# Design review: an antibody Fv against a Mucilaginibacter DUF4890 protein

The target is a DUF4890 domain-containing protein from Mucilaginibacter.

Target sequence: MKKVLMMIAFIAGLGLFARAQEKAKATPALRAAKQTKVLAKQLNLTNSQITQVNAVLLEQGKGLDSLKALKGTNDKKEQHYAHKLIRDNAQSKLEAILTPDQKTKYTAFVDAQRERKMARKKIEPAPAPKN

Starting Fv, numbered sequentially along each chain: VH: EVQLVESGGGLVKPGGSLRLSCAASGFIINILWMNWVRQAPGKGLEWVGRIGSSLSNSPTDYAAPVKGRFTISRDDSKNTLYLQMNSLKSEDTAVYYCTTGGFGKSGFAFSRYWGQGTLVTVSS VL: QSVLTQPPSVSGAPGQRVTISCTGSSSNIGPGFKVYWYQQLPGTAPKLIIYGNDKRPSGVPDRFSASKSGPSASLAITGLQAEDEADYYCQSQDGSSNNYLVFGTGTKVTVL

In silico complex, binder last:
């Protein structure tokens, strides 16, 4: 049986709003570094690309943390808009860094991650404790 | 632990210039609308202007009394908001506050977190 | 010039209820515009106490409440306490001025 925790750590911060999949105490810099290592391996990033990808993922992580710090006075519609804005900006910046071949691999990687997440929900029963 | 700290206030002669800074901590400003609001001594609150998210290309709006004289900018790498004030007049004398707004279209409608303010005095 | 009109002052004894009116026009308190309220304690920066007509930010006591009806809004403070002595401002946007922020004239609350 594969570890769900390893999958959560692997997928966190790859342009997805996977904050619930990361540990709460990890800094944005640590999360960005881990996510960059994953992408570097999956996409065969150059050293220059690694630096640029890390900067994008750091900005995304700080943005998501800021939404959490500012909750309580924005309605849900505005919060969902902000999540989308942060995610789309990070994805646009990543795509500008990647070669066409790397972009294809990135899209496939993201799609495979989504498929595994959906499959895990079907395999794992509802949490035993409901309350 | 959201904080805003203004600085750069002081005494300046009419016609002079001054640049205010607002350092943010506990969040990054690039995702938010930000405002400047001022309060003349013994008077009420007056909106000065706003700047939108850097992710939306930082649109700016200014109140009529300051339009053309004041410029709002942001430096996201320093997490800092600026107010450049030119052609200062005695009626610009006030405590200047930087404030957060929110996100998206509704984000420019209010001020959630406020700094402590910095005093600008325009006097000959 | 578009402003939101508030009474200059109100007062109450400890434990009483006070209300503060905020009157504008259809271009700033009408349909589609939200009203916000700020408390400014003496010598301090304003603090948001009501957003979106009637909602309280985390940490604001439930003895603060607000409502909006037509071109008017109202802030109520129940169980008045000495620490409530402050200036209070309503705020909306002015639709006739590209939805710029407009503040009320301010109300001083005195606790007797």
């Amino acid at each position: 049986m594969k570890k769900v925790l390893m999958m959560i750590a692997f997928i966190a911060g790859l342009g997805l709003f996977a904050r619930a999949q990361e540990k709460a105490k990890a800094t944005p810099a640590l999360r960005a570094a881990k996510q960059t290592k994953v992408l570097a391996k999956q996409l065969n990033l150059t050293n220059s690309q690694i630096t640029q990808v890390n900067a994008v993922l750091l900005e995304q992580g700080k943005g998501l943390d800021s939404l959490k710090a500012l909750k309580g006075t924005n309605d849900k519609k505005e919060q969902h808009y902000a999540h989308k804005l942060i995610r789309d900006n990070a994805q646009s910046k990543l795509e500008a860094i990647l070669t066409p071949d790397q972009k294809t691999k990135y899209t496939a990687f993201v799609d495979a991650q989504r498929e595994r997440k959906m499959a895990r929900k079907k395999i794992e029963p509802a949490p035993a404790p409901k309350n | 632990e959201v904080q805003l700290v203004e600085s750069g206030g002081g005494l300046v002669k009419p016609g002079g210039s001054l640049r205010l800074s607002c350092a943010a901590s506990g969040f990054i400003i690039n995702i938010l609308w930000m405002n400047w609001v001022r309060q003349a001594p013994g008077k009420g609150l007056e909106w000065v202007g706003r700047i939108g998210s850097s992710l939306s290309n930082s649109p700016t709006d200014y109140a009529a009394p300051v339009k053309g004289r004041f410029t709002i900018s942001r430096d996201d790498s320093k997490n800092t908001l600026y107010l450049q004030m030119n052609s200062l007049k005695s009626e610009d004398t006030a405590v200047y506050y930087c404030t957060t707004g929110g996100f998206g279209k509704s984000g420019f409608a209010f001020s959630r977190y406020w700094g402590q303010g910095t005093l600008v005095t325009v006097s000959s | 010039q578009s402003v939101l009109t508030q009474p200059p002052s109100v007062s109450g004894a400890p434990g009483q209820r006070v209300t503060i009116s905020c009157t504008g026009s259809s271009s700033n308190i009408g349909p589609g515009f939200k009203v916000y309220w700020y408390q400014q304690l003496p010598g301090t920066a304003p603090k948001l106490i009501i957003y979106g007509n009637d909602k309280r930010p985390s940490g604001v006591p439930d003895r603060f409440s607000a409502s909006k009806s037509g071109p008017s809004a109202s802030l109520a403070i129940t169980g008045l306490q000495a620490e409530d002595e402050a200036d209070y401002y309503c705020q909306s946007q002015d639709g006739s001025s590209n939805n710029y922020l407009v503040f009320g004239t301010g109300t001083k609350v005195t606790v007797l």

Every structure and binding outcome here comes from prediction, not measurement.

## Heavy-chain contacts around target Leu70

With heavy-chain F27R and R112A, the Fv is predicted to bind far more loosely than the starting design. Originally, heavy-chain Phe27 lies against target Ser66 and Leu70, while heavy-chain Arg112 touches and hydrogen-bonds to target Thr73. The mutant cannot be placed reliably, so its contacts are unknown. Putting a charge beside a leucine and removing a hydrogen bond could both contribute.

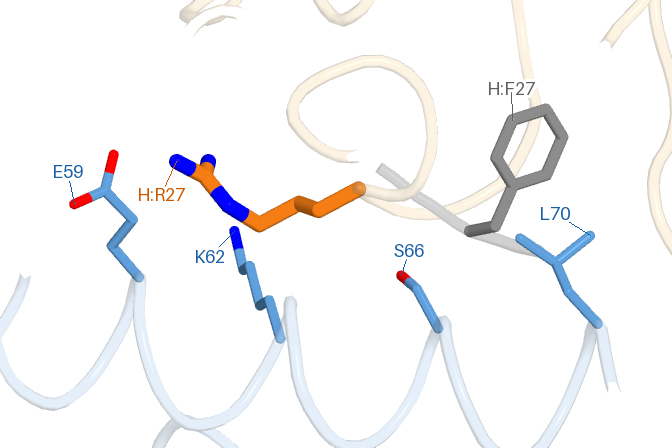
Heavy-chain F27R laid onto the earlier pose near target Ser66 and Leu70, with the old side chain gray, the new one orange and target residues blue. Only one of the repeated predictions is pictured each time, with dashes for its possible hydrogen bonds; some don't hold up in repeat predictions, and the text doesn't count them.

Heavy-chain F27Y with Y113F probably impairs binding severely, according to the prediction. Both original rings rest on target Leu70, and the mutant has no dependable pose. Merely adding a hydroxyl to one ring and taking it from the other is enough, which suggests that at least one position has very exact requirements.

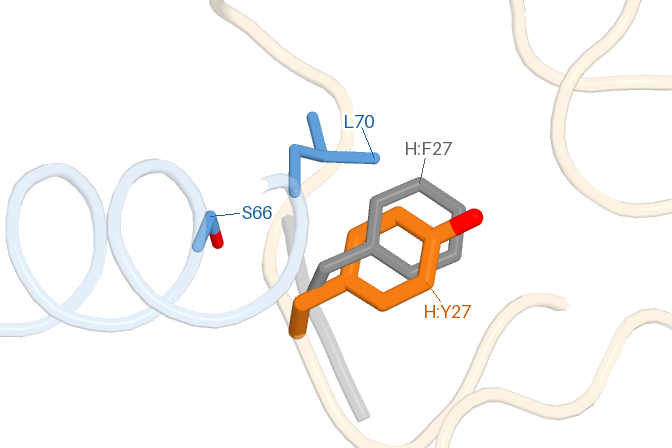
Heavy-chain F27Y beside target Ser66 and Leu70.

## The loops facing target Thr73 to Leu85

Heavy-chain G102S with light-chain G95S appears beneficial to modelled binding, and both are carried forward. Heavy-chain Gly102 grazes target Asn74, whereas the serine grazes target Glu78. Light-chain position 95 makes no lasting contact in either form. These contacts do not explain the gain, though replacing glycines may steady the loops.

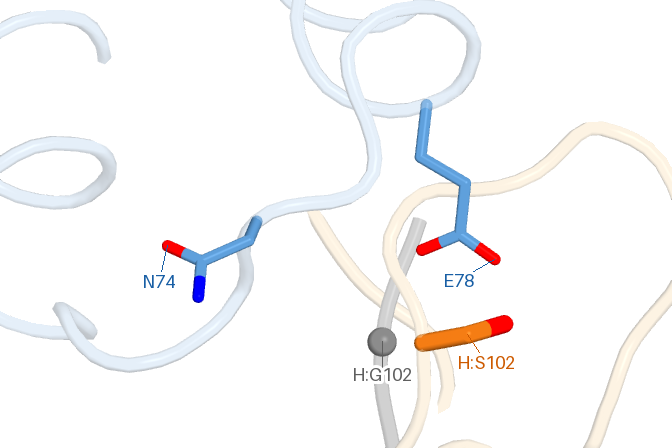
Heavy-chain G102S with target Asn74 and Glu78.

With heavy-chain F103Y and F110P, the mutant is expected to bind much like the best design so far, and it is set aside. The ring at 103 stays on target Leu67 and Ala82 but trades target Leu70 and Glu78 for Asn74 and Gln79, polar neighbours that may suit a hydroxyl. Heavy-chain position 110 only brushes target Thr73 either way.

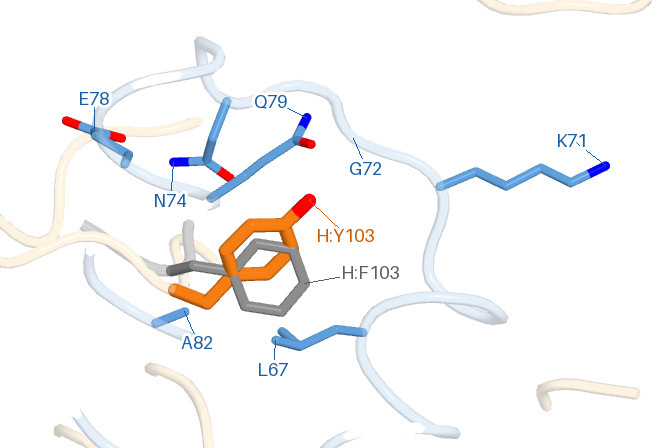
Heavy-chain F103Y among target Leu67, Asn74, Glu78, Gln79 and Ala82.

Combining heavy-chain S56A, K105R and F110P probably improves binding, as computed, and all three are kept. Position 56 still skims target Tyr81 and Leu85, arginine lies against target Tyr81 as lysine did, and position 110 remains at the edge of target Thr73. Arginine may stack better on the aromatic ring, or proline may stiffen the loop, but no single replacement can be credited.

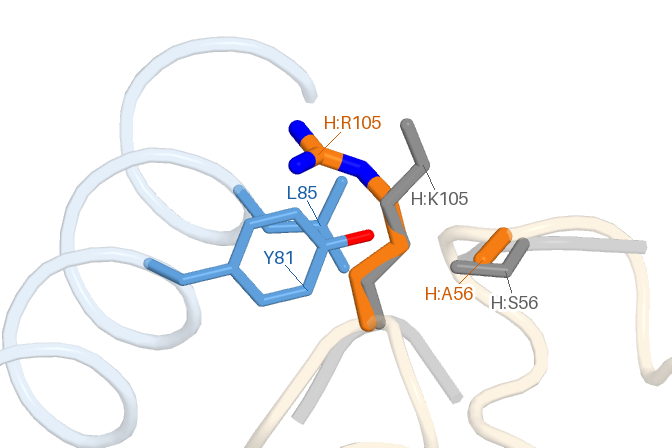
Heavy-chain S56A and K105R near target Tyr81 and Leu85.

## CDR-H1 and its neighbours along target Lys62 to Leu70

Heavy-chain I28S with light-chain D54K appears detrimental to predicted binding. Serine preserves the backbone hydrogen bond to target Ser66 but gives up the isoleucine's packing against target Lys62 and Gly63. Light-chain position 54 has no stable contact before or after, while light-chain Pro57 gains one with target Thr73. The lost nonpolar cover over the helix seems the likelier cause.

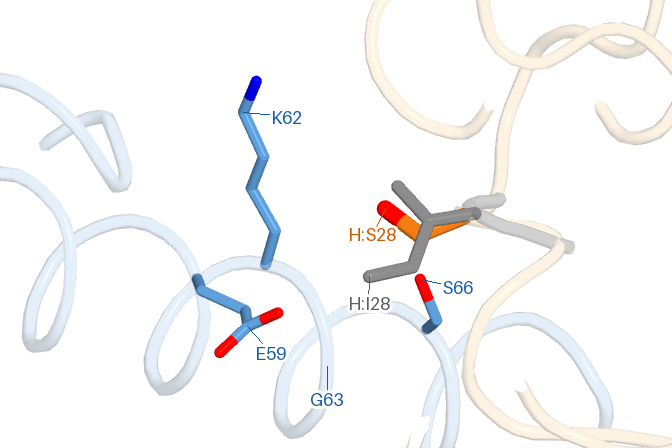
Heavy-chain I28S against target Lys62, Gly63 and Ser66.

With heavy-chain F27S and Y113I, modelled binding is far looser than in the best design so far. Position 27 leaves target Ser66 and Leu70 for Lys62, and the isoleucine at 113 hardly reaches target Leu70. The Fv shifts, and heavy-chain Ile28 moves onto target Leu67, losing its earlier packing and hydrogen bond. The two rings may together help hold CDR-H1 in register.

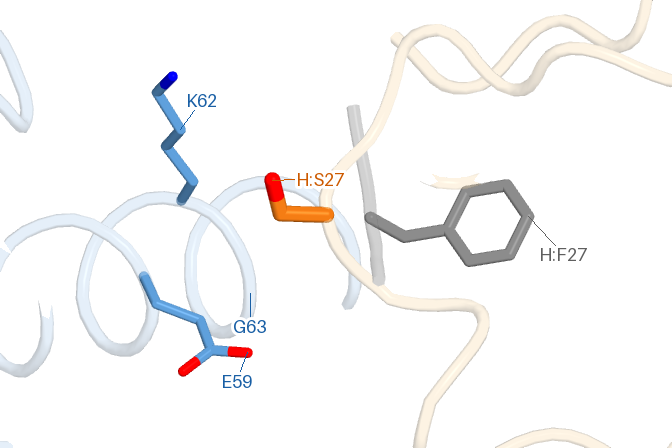
Heavy-chain F27S near target Glu59, Lys62 and Gly63, with the old binder laid onto the new pose.

Heavy-chain F27W, L55A and A56T together probably impair binding greatly, the prediction indicates. No trustworthy pose emerges. Tryptophan may be too bulky for the phenylalanine's place on target Ser66 and Leu70, and alanine would hardly span the leucine's patch on target Leu85, Ile86 and Asn89. Heavy-chain position 56 has only marginal contact beforehand, but it cannot be excluded.

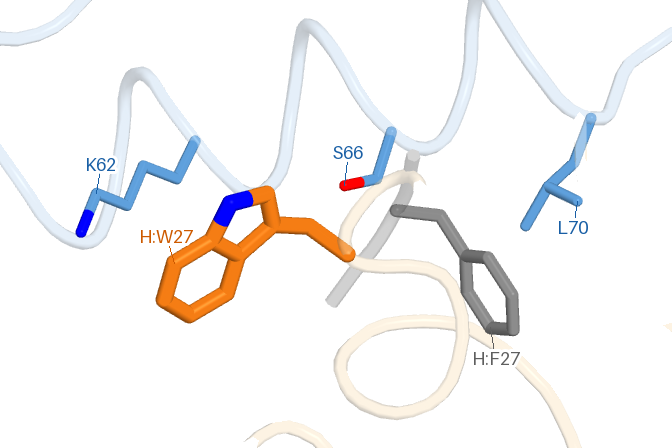
Heavy-chain F27W laid onto the earlier pose, with target Lys62, Ser66 and Leu70.

Heavy-chain T100L with Y113I appears detrimental to computed binding. Leucine turns the threonine's glancing contact with target Leu70 into real packing, while isoleucine largely withdraws from that residue. Heavy-chain Phe27 also loses target Leu70, and heavy-chain Phe103 loses target Glu78. An added aliphatic contact apparently does not make up for the disturbed aromatic ones.

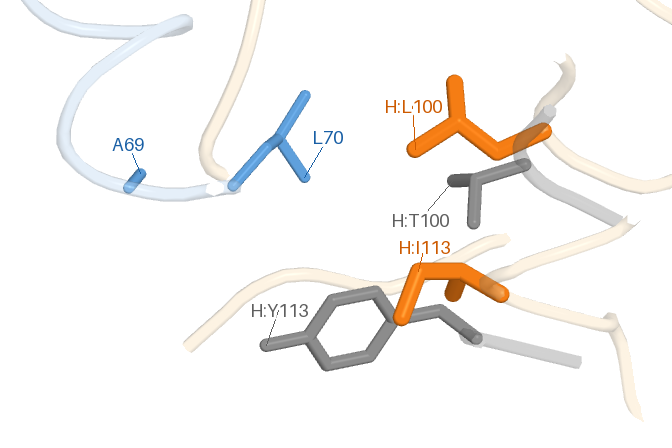
Heavy-chain T100L and Y113I around target Ala69 and Leu70.

## CDR-H2 at target Leu85, Ile86 and Asn89

With heavy-chain L55Y alone, the Fv is predicted to bind about as well as the best design so far, which retains its leucine. Tyrosine keeps the contacts with target Leu85, Ile86 and Asn89 and also reaches target Glu59, touching it and forming a hydrogen bond. The cost of stripping water from these polar groups may offset the new bond.

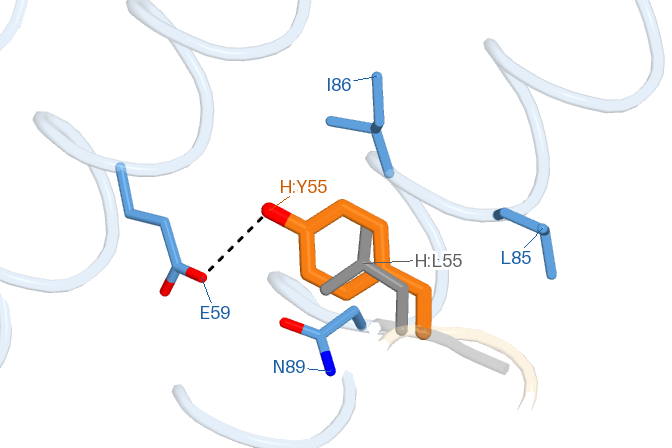
Heavy-chain L55Y with target Glu59, Leu85, Ile86 and Asn89.

Heavy-chain L55N, P110L and Y113N probably weaken binding sharply, as modelled. The asparagines only graze target Leu85 and Leu70, where leucine and tyrosine sat firmly, and position 110 stays marginal at target Thr73. The pose moves, separating heavy-chain Ile31 from target Leu67 and heavy-chain Arg105 from target Tyr81. Short polar side chains seem poorly matched to these nonpolar patches.

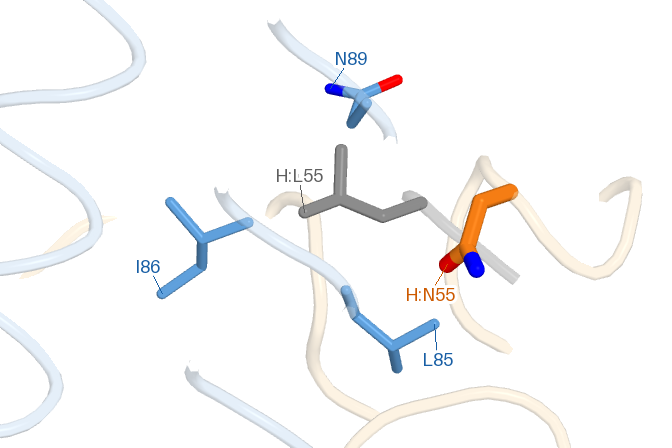
Heavy-chain L55N beside target Leu85, Ile86 and Asn89.

## The heavy-chain loops across both target helices

Heavy-chain L32I appears beneficial to predicted binding and joins the best design so far. Both isomers rest on target Leu70. Heavy-chain Val2 gains target Ala69, while heavy-chain Arg112 stops packing against target Thr73 and light-chain Tyr51 loses its hydrogen bond to the target Gly72 backbone. The gain belongs to this replacement, perhaps through a better fit of the beta-branched shape, but the contacts leave the reason open.

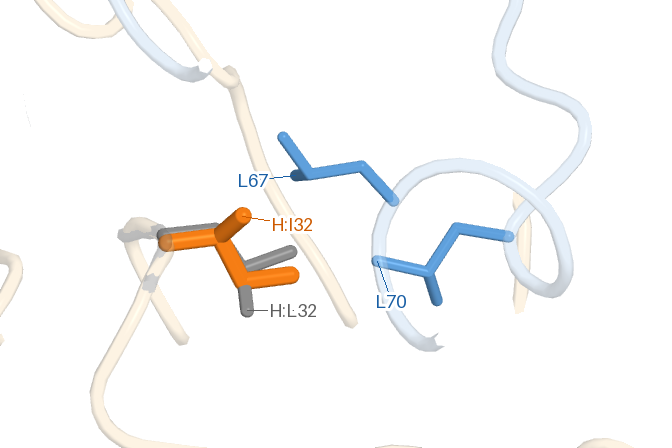
Heavy-chain L32I next to target Leu67 and Leu70.

With heavy-chain G104N, computed binding is about level with the best design so far, so glycine stays. Where glycine only skims target Glu78 and Tyr81, asparagine makes a backbone hydrogen bond to the former and lies against the latter. Elsewhere, heavy-chain Phe103 switches its backbone hydrogen bond from target Asn74 to Glu78, and heavy-chain Val2 leaves target Ala69 and Leu70. Gains and losses may cancel.

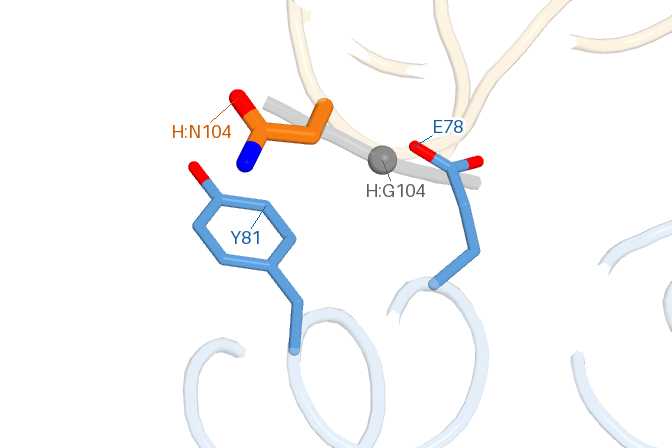
Heavy-chain G104N with target Glu78 and Tyr81.

Heavy-chain G26P with I31L probably impairs binding heavily, by the prediction. Heavy-chain Ile31 spans target Gly63, Ser66, Leu67 and Ile86, but leucine holds only Gly63 and Ile86, suggesting that branching matters between the helices. Proline, like glycine, scarcely meets target Ala69, yet it could strain the loop, and heavy-chain Val2 loses that alanine.

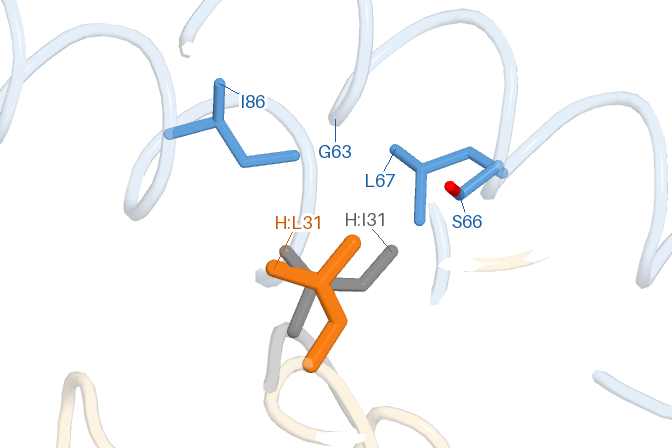
Heavy-chain I31L among target Gly63, Ser66, Leu67 and Ile86.

Heavy-chain L55Y with G104N appears beneficial to modelled binding, and both are adopted. Tyrosine again adds a hydrogen bond to target Glu59, and asparagine again engages target Glu78 and Tyr81. Heavy-chain Ile31 trades target Gly63 for Leu70, and heavy-chain Phe103 gains target Lys71. Each replacement is neutral alone, so small gains may be adding up. However, the lone L55Y mutant lacks L32I, so the background could also matter.

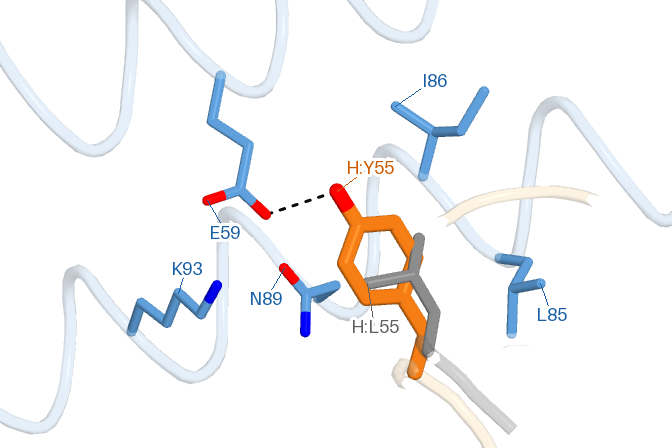
Heavy-chain L55Y surrounded by target Glu59, Leu85, Ile86, Asn89 and Lys93.

With heavy-chain F27M, I31L and F108T, the mutant is expected to bind far more loosely than the best design so far. Methionine keeps the phenylalanine's partners, target Ser66 and Leu70, and position 108 remains peripheral. Leucine at 31 abandons target Ser66, Leu67 and Leu70, touching just Gly63 and Ile86. This repeated retreat makes I31L the leading suspect, although it is never tested alone.

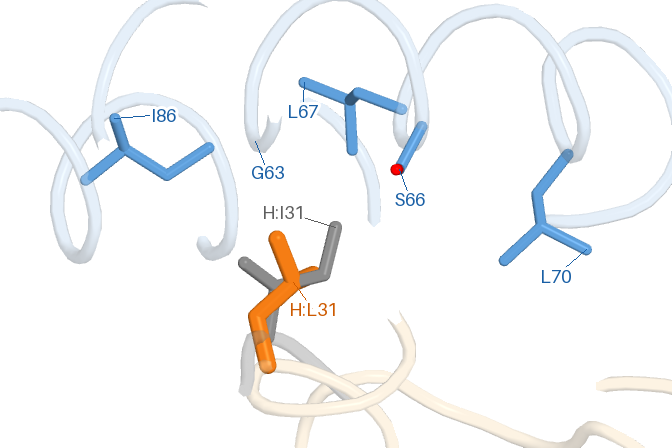
Heavy-chain I31L with target Gly63, Ser66, Leu67, Leu70 and Ile86.

Heavy-chain N104F with Y113L appears highly detrimental to computed binding. Phenylalanine lies on target Glu78 and Tyr81 without the asparagine's backbone hydrogen bond, and position 113 loses its hold on target Leu70. The Fv shifts, taking heavy-chain Ile31 off target Leu67, Leu70 and Ile86. Either the new bulk or the missing ring could drive that movement.

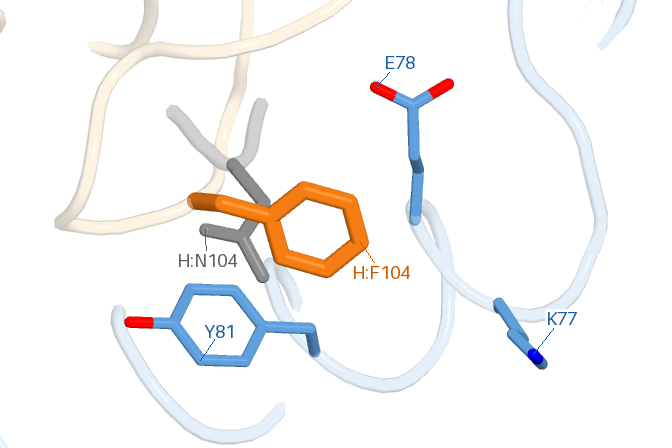
Heavy-chain N104F near target Lys77, Glu78 and Tyr81.

## The whole interface

The best design overall carries heavy-chain L32I, L55Y, S56A, G102S, G104N, K105R and F110P, plus light-chain G95S. It is predicted to bind far better than the starting design, with a confidently modelled interface.

Final sequence: VH: EVQLVESGGGLVKPGGSLRLSCAASGFIINIIWMNWVRQAPGKGLEWVGRIGSSYANSPTDYAAPVKGRFTISRDDSKNTLYLQMNSLKSEDTAVYYCTTGSFNRSGFAPSRYWGQGTLVTVSS VL: QSVLTQPPSVSGAPGQRVTISCTGSSSNIGPGFKVYWYQQLPGTAPKLIIYGNDKRPSGVPDRFSASKSGPSASLAITGLQAEDEADYYCQSQDSSSNNYLVFGTGTKVTVL

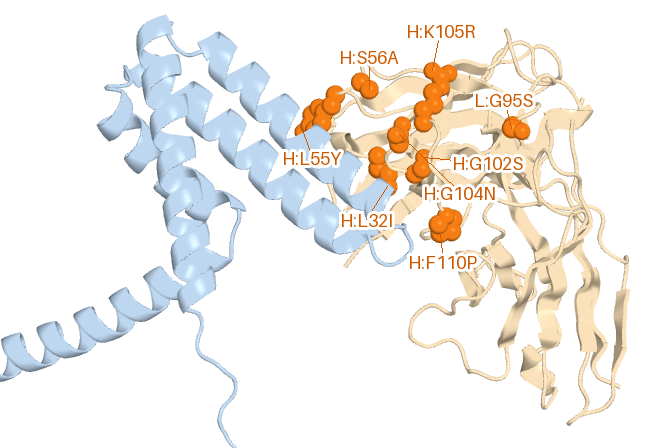
The final complex, with the target pale blue, the binder pale orange and side chains that differ from the start as orange spheres.

The predictions favor a snug nonpolar enclosure of target Leu70, built from heavy-chain Phe27, Ile31, Ile32, Phe103 and Tyr113. Isoleucine outperforms leucine at 32 and seems preferable at 31, where it bridges target Leu67 and Ile86. Heavy-chain Ile28 extends the cover over target Lys62 and Gly63.

Around that core, they favor a large side chain at heavy-chain 55 over target Leu85, Ile86 and Asn89. Tyrosine there, bonded to target Glu59, does best when paired with heavy-chain Asn104 at target Glu78 and Tyr81. Heavy-chain Pro110 and Arg112 join light-chain Leu48 and Tyr51 around target Thr73, and the arginine also hydrogen-bonds to the target Leu70 backbone.

In the heavy chain, the predictions argue against leucine at 31, small side chains at 28 or 55, and disturbing Phe27 or Tyr113. Every mutant that replaces either ring fares worse, even with conservative chemistry. These warnings all come from combined replacements, so the share of each position remains an inference.